# Side-chain swaps in a nanobody against a phosphoribulokinase/uridine kinase domain

The target is a phosphoribulokinase/uridine kinase domain-containing protein from Pseudomonadota.

Target sequence: MAEPAGALGRVDKLVRDALVGRDALLVLGLCGAQGSGKSTLAAGLRDRLVRDGVPSAILSIDDLYLTRGEREALARDVHPLLRTRGVPGTHDVALGLATIDALARGEAAALPRFDKAADDRLPSNLWDRAEAGTRVLIFEGWCVGARPQTEAALAEPVNVLEREDDPEGVWRRFANDALAGPYQALFARVDRLVLLAAPGFETVLHWRTEQEHALRAQAGNGAGVMSDAEVARFISHYERLTRHISSEMPARADLVLALDQKRRVR

Starting nanobody, numbered sequentially along the chain: EVQLVESGGRLVRTGGSLRLSCAASGSTSSLKFMGWFRQAPGKEREVVALIVTESGTTWHADFVKGRFTISRDNAKNTVYLQMNSLKPEDTAVYYCAAAGITNPGGYWGQGTQVTVSS

Predicted starting complex, target first:
């Protein structure tokens, strides 16, 4: 997936400006909907910084997903929609905090990694490592930096998934409650927040479908790769919070990059 | 099931100190986080401080950093909030909360009122 055109230089400038006179770890939050190119942008930024002698690492919120077994337990004990990874409540926040805090102390840290095709966490011996003395952590994810909705905002379903499979609001309230609690501690570690703003949610579905087609090609049609219909249902899990982020985050992000449908900065 | 009981809220003067306690009972071994939230009249509930139960790692909101300290007594299943240099804007109902994987929105106490007079 190509990075959003015109984005790297602007984010790089924000980071370098924030490093002036700073001795502590800089945590850059990079929020962008599925398929926006946020991971490619993060990699490009990390590579540029490292090339210029600024030790840098990447942590994705997607790499903090609970294991498949943990999500199966949530599906049984709380709500069937929690089998599907992604929403607040399906991440290991304690692991994220421990990782960021170790880097903030100047220590080396193992970086959690998740296998999206297997839909499970990699064994810890396969995790990447950030070296001691890391200066920039790029913390990227579709909901990085998000704030909760009000109770009133949760009353009505936003799509067919919620209407049919979460009519009592158990699932969406679970996610919002998690976001309002422990996730705020995790996201408070972010020193600068960048938003890759999609034109609309229908574009997010298109981008995620493209991403899945690329994954299908790489995996050789292996198990765990979604059909187009499965992608549409999968992305419906994200619609509520994605729309909420689009409405509230621009006013408080340090940098907003409005993207067109081809991921070009407008 | 986890039950949380707060205590210690009262009226104090600006600049004063106060220690809140929260006793946890029930299935406490499943908890990943414990912490304190507050809600002032007409405002949204906001997180004040959290502690990770296994590691003891703490987090404090910026508006209380340097003034409030969360701590935990594992032997008593009790979480404390030491509140120093209190200001009138700290006036709120303070809630103890605890969360685990299956209930990340958490278990909540009934709240204890803290009032800071000028």

All structures and binding outcomes described here are computed, not measured.

## Round 1: V52T/T58N

In the binder's CDR2, V52 grazes target A94 and T58 grazes target R189. The paired swap V52T/T58N is predicted to be harmful, and the starting design remains the incumbent. N58 makes a backbone hydrogen bond to R189, but T52 has no stable partner. A hydroxyl may suit the nonpolar A94 poorly, though the two effects cannot be separated.

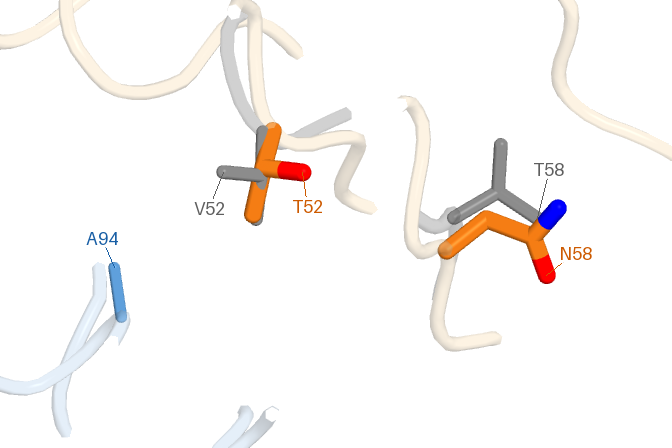
V52T/T58N near target A94, with old side chains gray, new ones orange and target residues blue. Dashes in these pictures mark polar contacts in a single prediction; the discussion ignores those that don't recur across predictions.

## Round 2: G105Q

G105Q adds a long polar side chain to CDR3, where glycine brushes target D177 and A178. The calculation disfavors it. The variant cannot be placed reliably on the target, so a shortage of room is only a possible explanation.

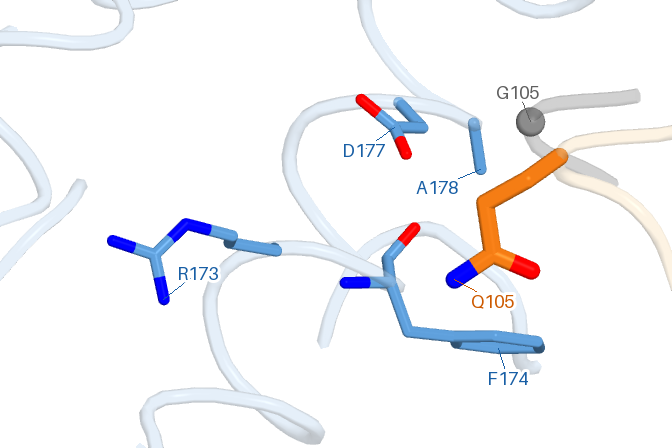
G105Q with target R173, F174, D177 and A178.

## Round 3: T102H

T102H replaces a CDR3 threonine that rests against target L74. The swap is predicted to boost binding and is carried forward. Histidine keeps L74 and also reaches target D77, packing against it and forming a hydrogen bond. The longer reach of its polar ring probably accounts for the gain.

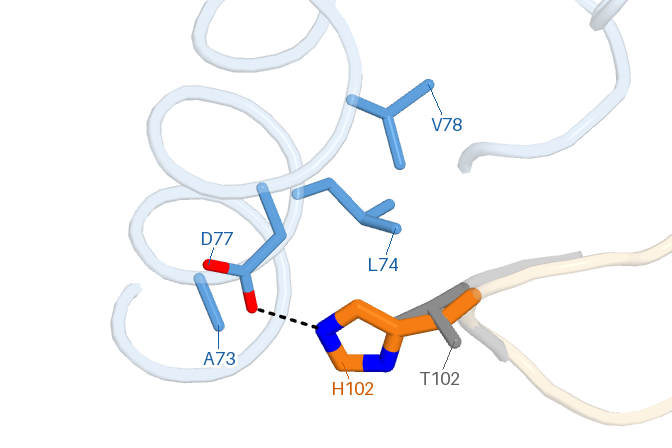
T102H with target A73, L74, D77 and V78.

## Round 4: G105Y

G105Y puts an aromatic ring where the incumbent's glycine skims target D177. The result is a much poorer predicted binder, with no dependable placement on the target. Together with glutamine, tyrosine suggests that this part of the loop cannot house a projecting side chain.

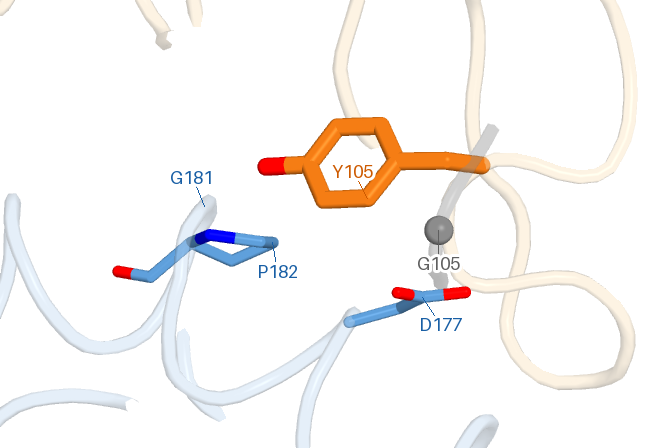
G105Y with target D177, G181 and P182.

## Round 5: W59H/G105P

W59H/G105P changes a CDR2 tryptophan lying across target A185, A188 and R189, along with the glycine beside target D177. The pair is favored by the calculation and gives a new incumbent.

H59 keeps only A185, while P105 lightly meets target D177 and P182. Contacts shift elsewhere in CDR3: binder N103 gains a hydrogen bond to the backbone of target H91 and packing with Y183, and binder P104 gains target D177. Binder I101 loses L74, and H102 loses D77 entirely. Proline may stiffen the loop in a useful shape, but neither swap can be credited alone.

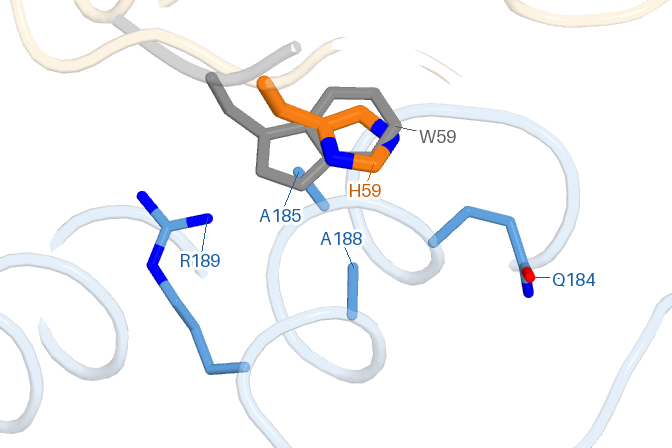
W59H with target Q184, A185, A188 and R189.

## Round 6: N103S

N103S shortens the binder residue that hydrogen-bonds to the target's H91 backbone and lies against V93 and Y183. It is predicted to be helpful and joins the incumbent. Serine gives up the hydrogen bond and V93, nestling instead against target A178, P182 and Y183. A close fit here seems to be worth more than that bond.

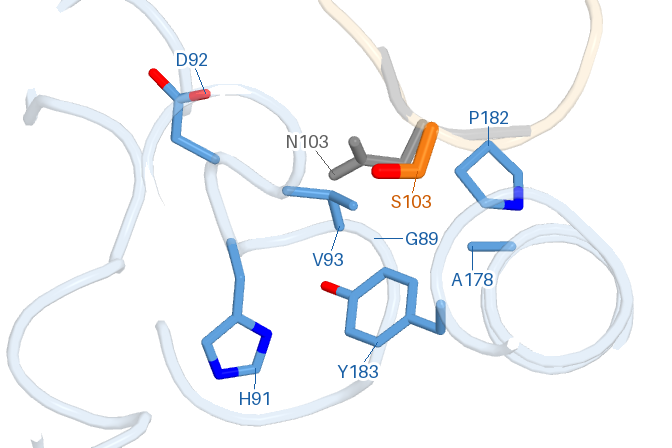
N103S with target H91, V93, A178, P182 and Y183.

## Round 7: P104L

Binder P104 sits against target F174, D177 and A178. The swap P104L is predicted to diminish binding sharply. Leucine retains only F174, and the neighboring binder S103 loses its packing with A178, P182 and Y183. The larger side chain probably displaces this stretch of the loop.

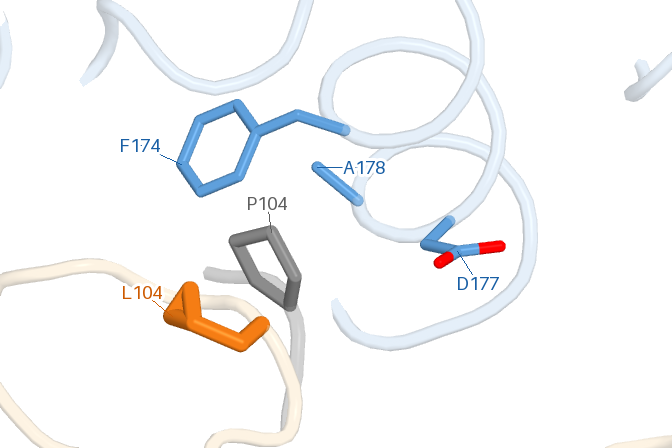
P104L with target F174, D177 and A178.

## Round 8: F33V/H102I

F33V/H102I replaces two binder rings with branched aliphatic groups. F33, in CDR1, covers target V93, A94, L97 and P182, while H102 now lies against target L74 and F174. The calculation strongly disfavors the pair and yields no trustworthy bound arrangement. Valine may be too short to cover the hydrophobic patch, although isoleucine could also contribute.

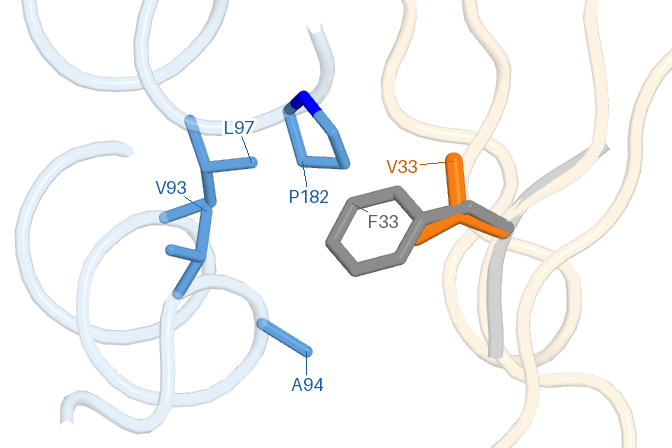
F33V, laid onto the earlier design's pose, with target V93, A94, L97 and P182.

## Round 9: P104F

P104F substitutes an aromatic ring for the binder proline that contacts target F174, D177 and A178. This is predicted to be very harmful. Phenylalanine keeps D177 and A178 and trades F174 for G181 and P182, while binder P105 settles against D177. However, binder S103 loses A178 and P182, and binder L50 loses P182. As with leucine, bulk appears to cost the neighbors their fit.

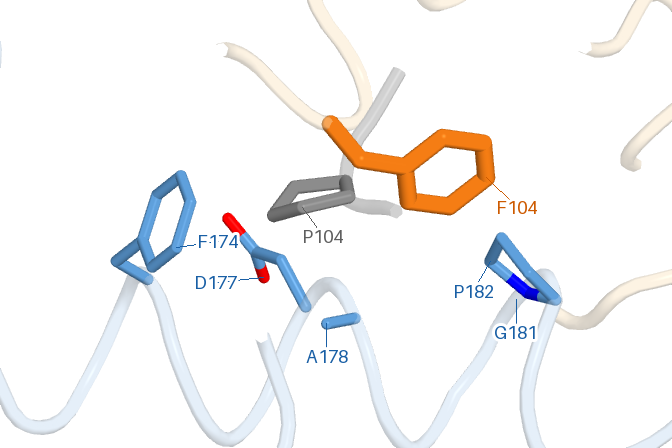
P104F with target F174, D177, A178, G181 and P182.

## Round 10: H102T/S103N

H102T/S103N restores two starting residues where histidine touches target L74 and F174, and serine touches target A178, P182 and Y183. The variant is a poorer predicted binder. T102 keeps both partners, whereas N103 regains the hydrogen bond to the H91 backbone but loses A178 and P182. This agrees with the earlier preference for serine, though threonine may share the cost.

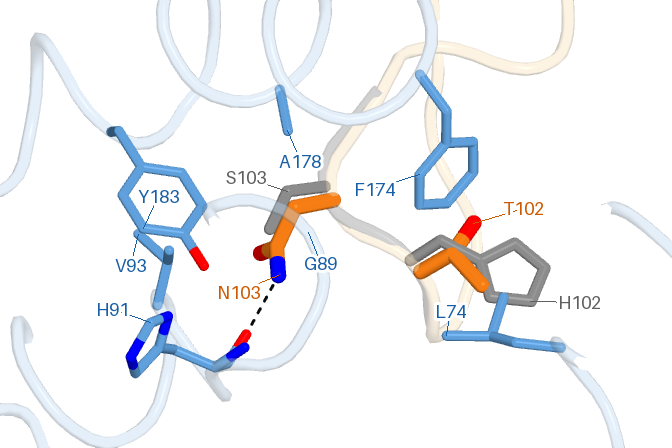
H102T/S103N with target L74, H91, F174, A178 and Y183.

## Round 11: H59W/H102T

In the incumbent, H59 contacts target A185, and H102 contacts target L74 and F174. The reversion H59W/H102T is predicted to diminish binding. Tryptophan touches Q184 as well as A185, but T102 keeps only F174, and the binder's framework residue F37 loses target G181. These losses may outweigh the wider reach of tryptophan, with neither swap isolated as the cause.

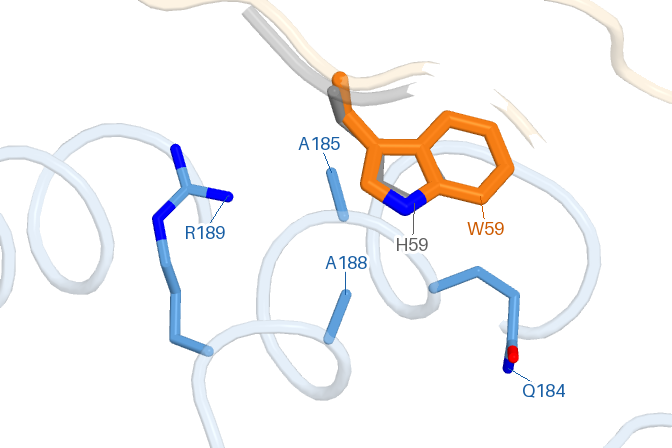
H59W with target Q184, A185, A188 and R189.

## Round 12: F33H/P104A

F33H/P104A alters the binder ring over target V93, A94, L97 and P182, and the proline against target F174, D177 and A178. The pair is predicted to be harmless, faring about as well as the incumbent, which stays.

H33 loses only L97, and A104 only D177. Elsewhere, binder L50 gains target G181, P105 packs against D177, and S103 exchanges A178 for V93. A flat ring at 33 and a compact residue at 104 seem to preserve the fit, although the swaps could offset each other.

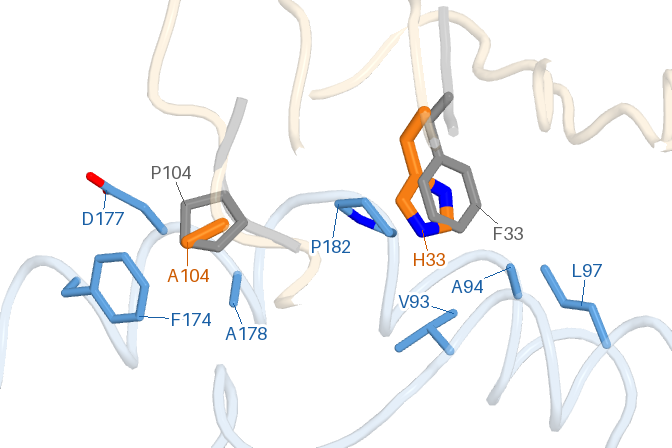
F33H/P104A with target V93, A94, L97, F174, D177, A178 and P182.

## Round 13: F33K

F33K introduces a flexible, charged chain where the binder's phenylalanine covers target V93, A94, L97 and P182. It is heavily disfavored by the calculation. No reliable pose emerges, but losing the ring and bringing a charge to a nonpolar patch is a plausible cause.

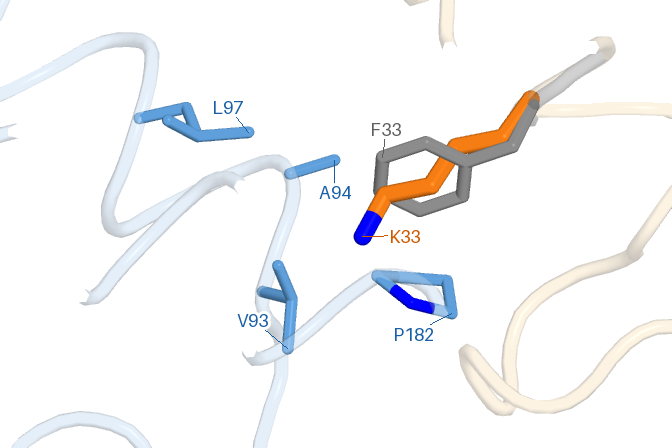
F33K, laid onto the earlier design's pose, with target V93, A94, L97 and P182.

## Round 14: L50I/S103G

L50I/S103G changes the CDR2 leucine touching target P182 and the CDR3 serine touching target A178, P182 and Y183. The variant is a far poorer predicted binder. I50 contacts target G181 instead, and G103 only grazes A178 and P182. Glycine probably leaves a gap and loosens the loop, though the altered branching at 50 may matter too.

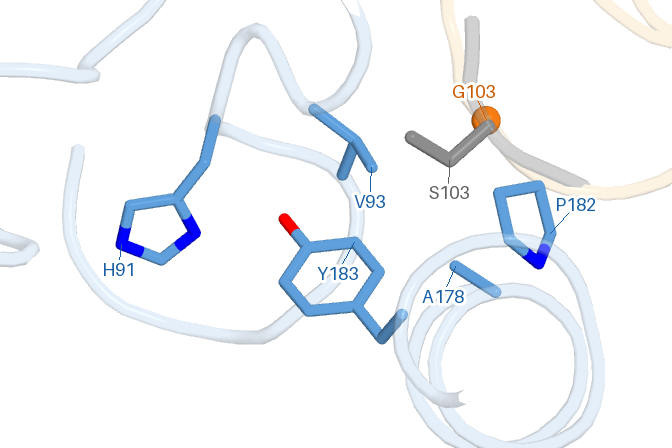
S103G with target H91, V93, A178, P182 and Y183.

## W59H/T102H/N103S/G105P and what the target favors

The best design is the incumbent from round 6, carrying W59H/T102H/N103S/G105P. It is a far better predicted binder than the start, and its interface is modelled with confidence.

Its sequence: EVQLVESGGRLVRTGGSLRLSCAASGSTSSLKFMGWFRQAPGKEREVVALIVTESGTTHHADFVKGRFTISRDNAKNTVYLQMNSLKPEDTAVYYCAAAGIHSPPGYWGQGTQVTVSS

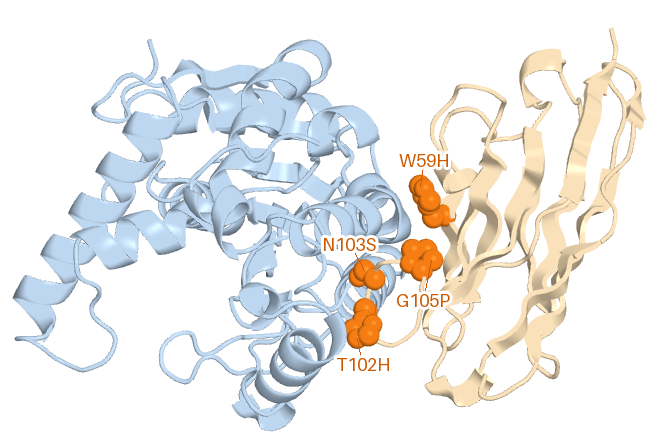
The final complex, with the target pale blue, the binder pale orange and side chains that differ from the start as orange spheres.

The predictions favor close packing against a largely helical surface. Binder position 33 suits a flat ring over target V93, A94, L97 and P182. In CDR3, they favor histidine at 102 against target L74 and F174, serine at 103 against A178, P182 and Y183, and a compact residue such as proline at 104 against F174, D177 and A178. Binder H59, on target A185, and P105 are favored as a pair.

Around this core, binder F37 and L50 rest on target G181 and P182 respectively, and binder T58 makes a backbone hydrogen bond to R189. Binder E44 contacts target T150 and hydrogen-bonds to the E151 backbone, despite the nearby like charge.

The predictions argue against lysine at 33, bulk at 104 and long side chains at 105. Valine at 33 and glycine at 103 are also suspect, though seen only in paired swaps. An added contact or hydrogen bond appears to be a poor trade when it disturbs the fit of binder positions 103 and 104.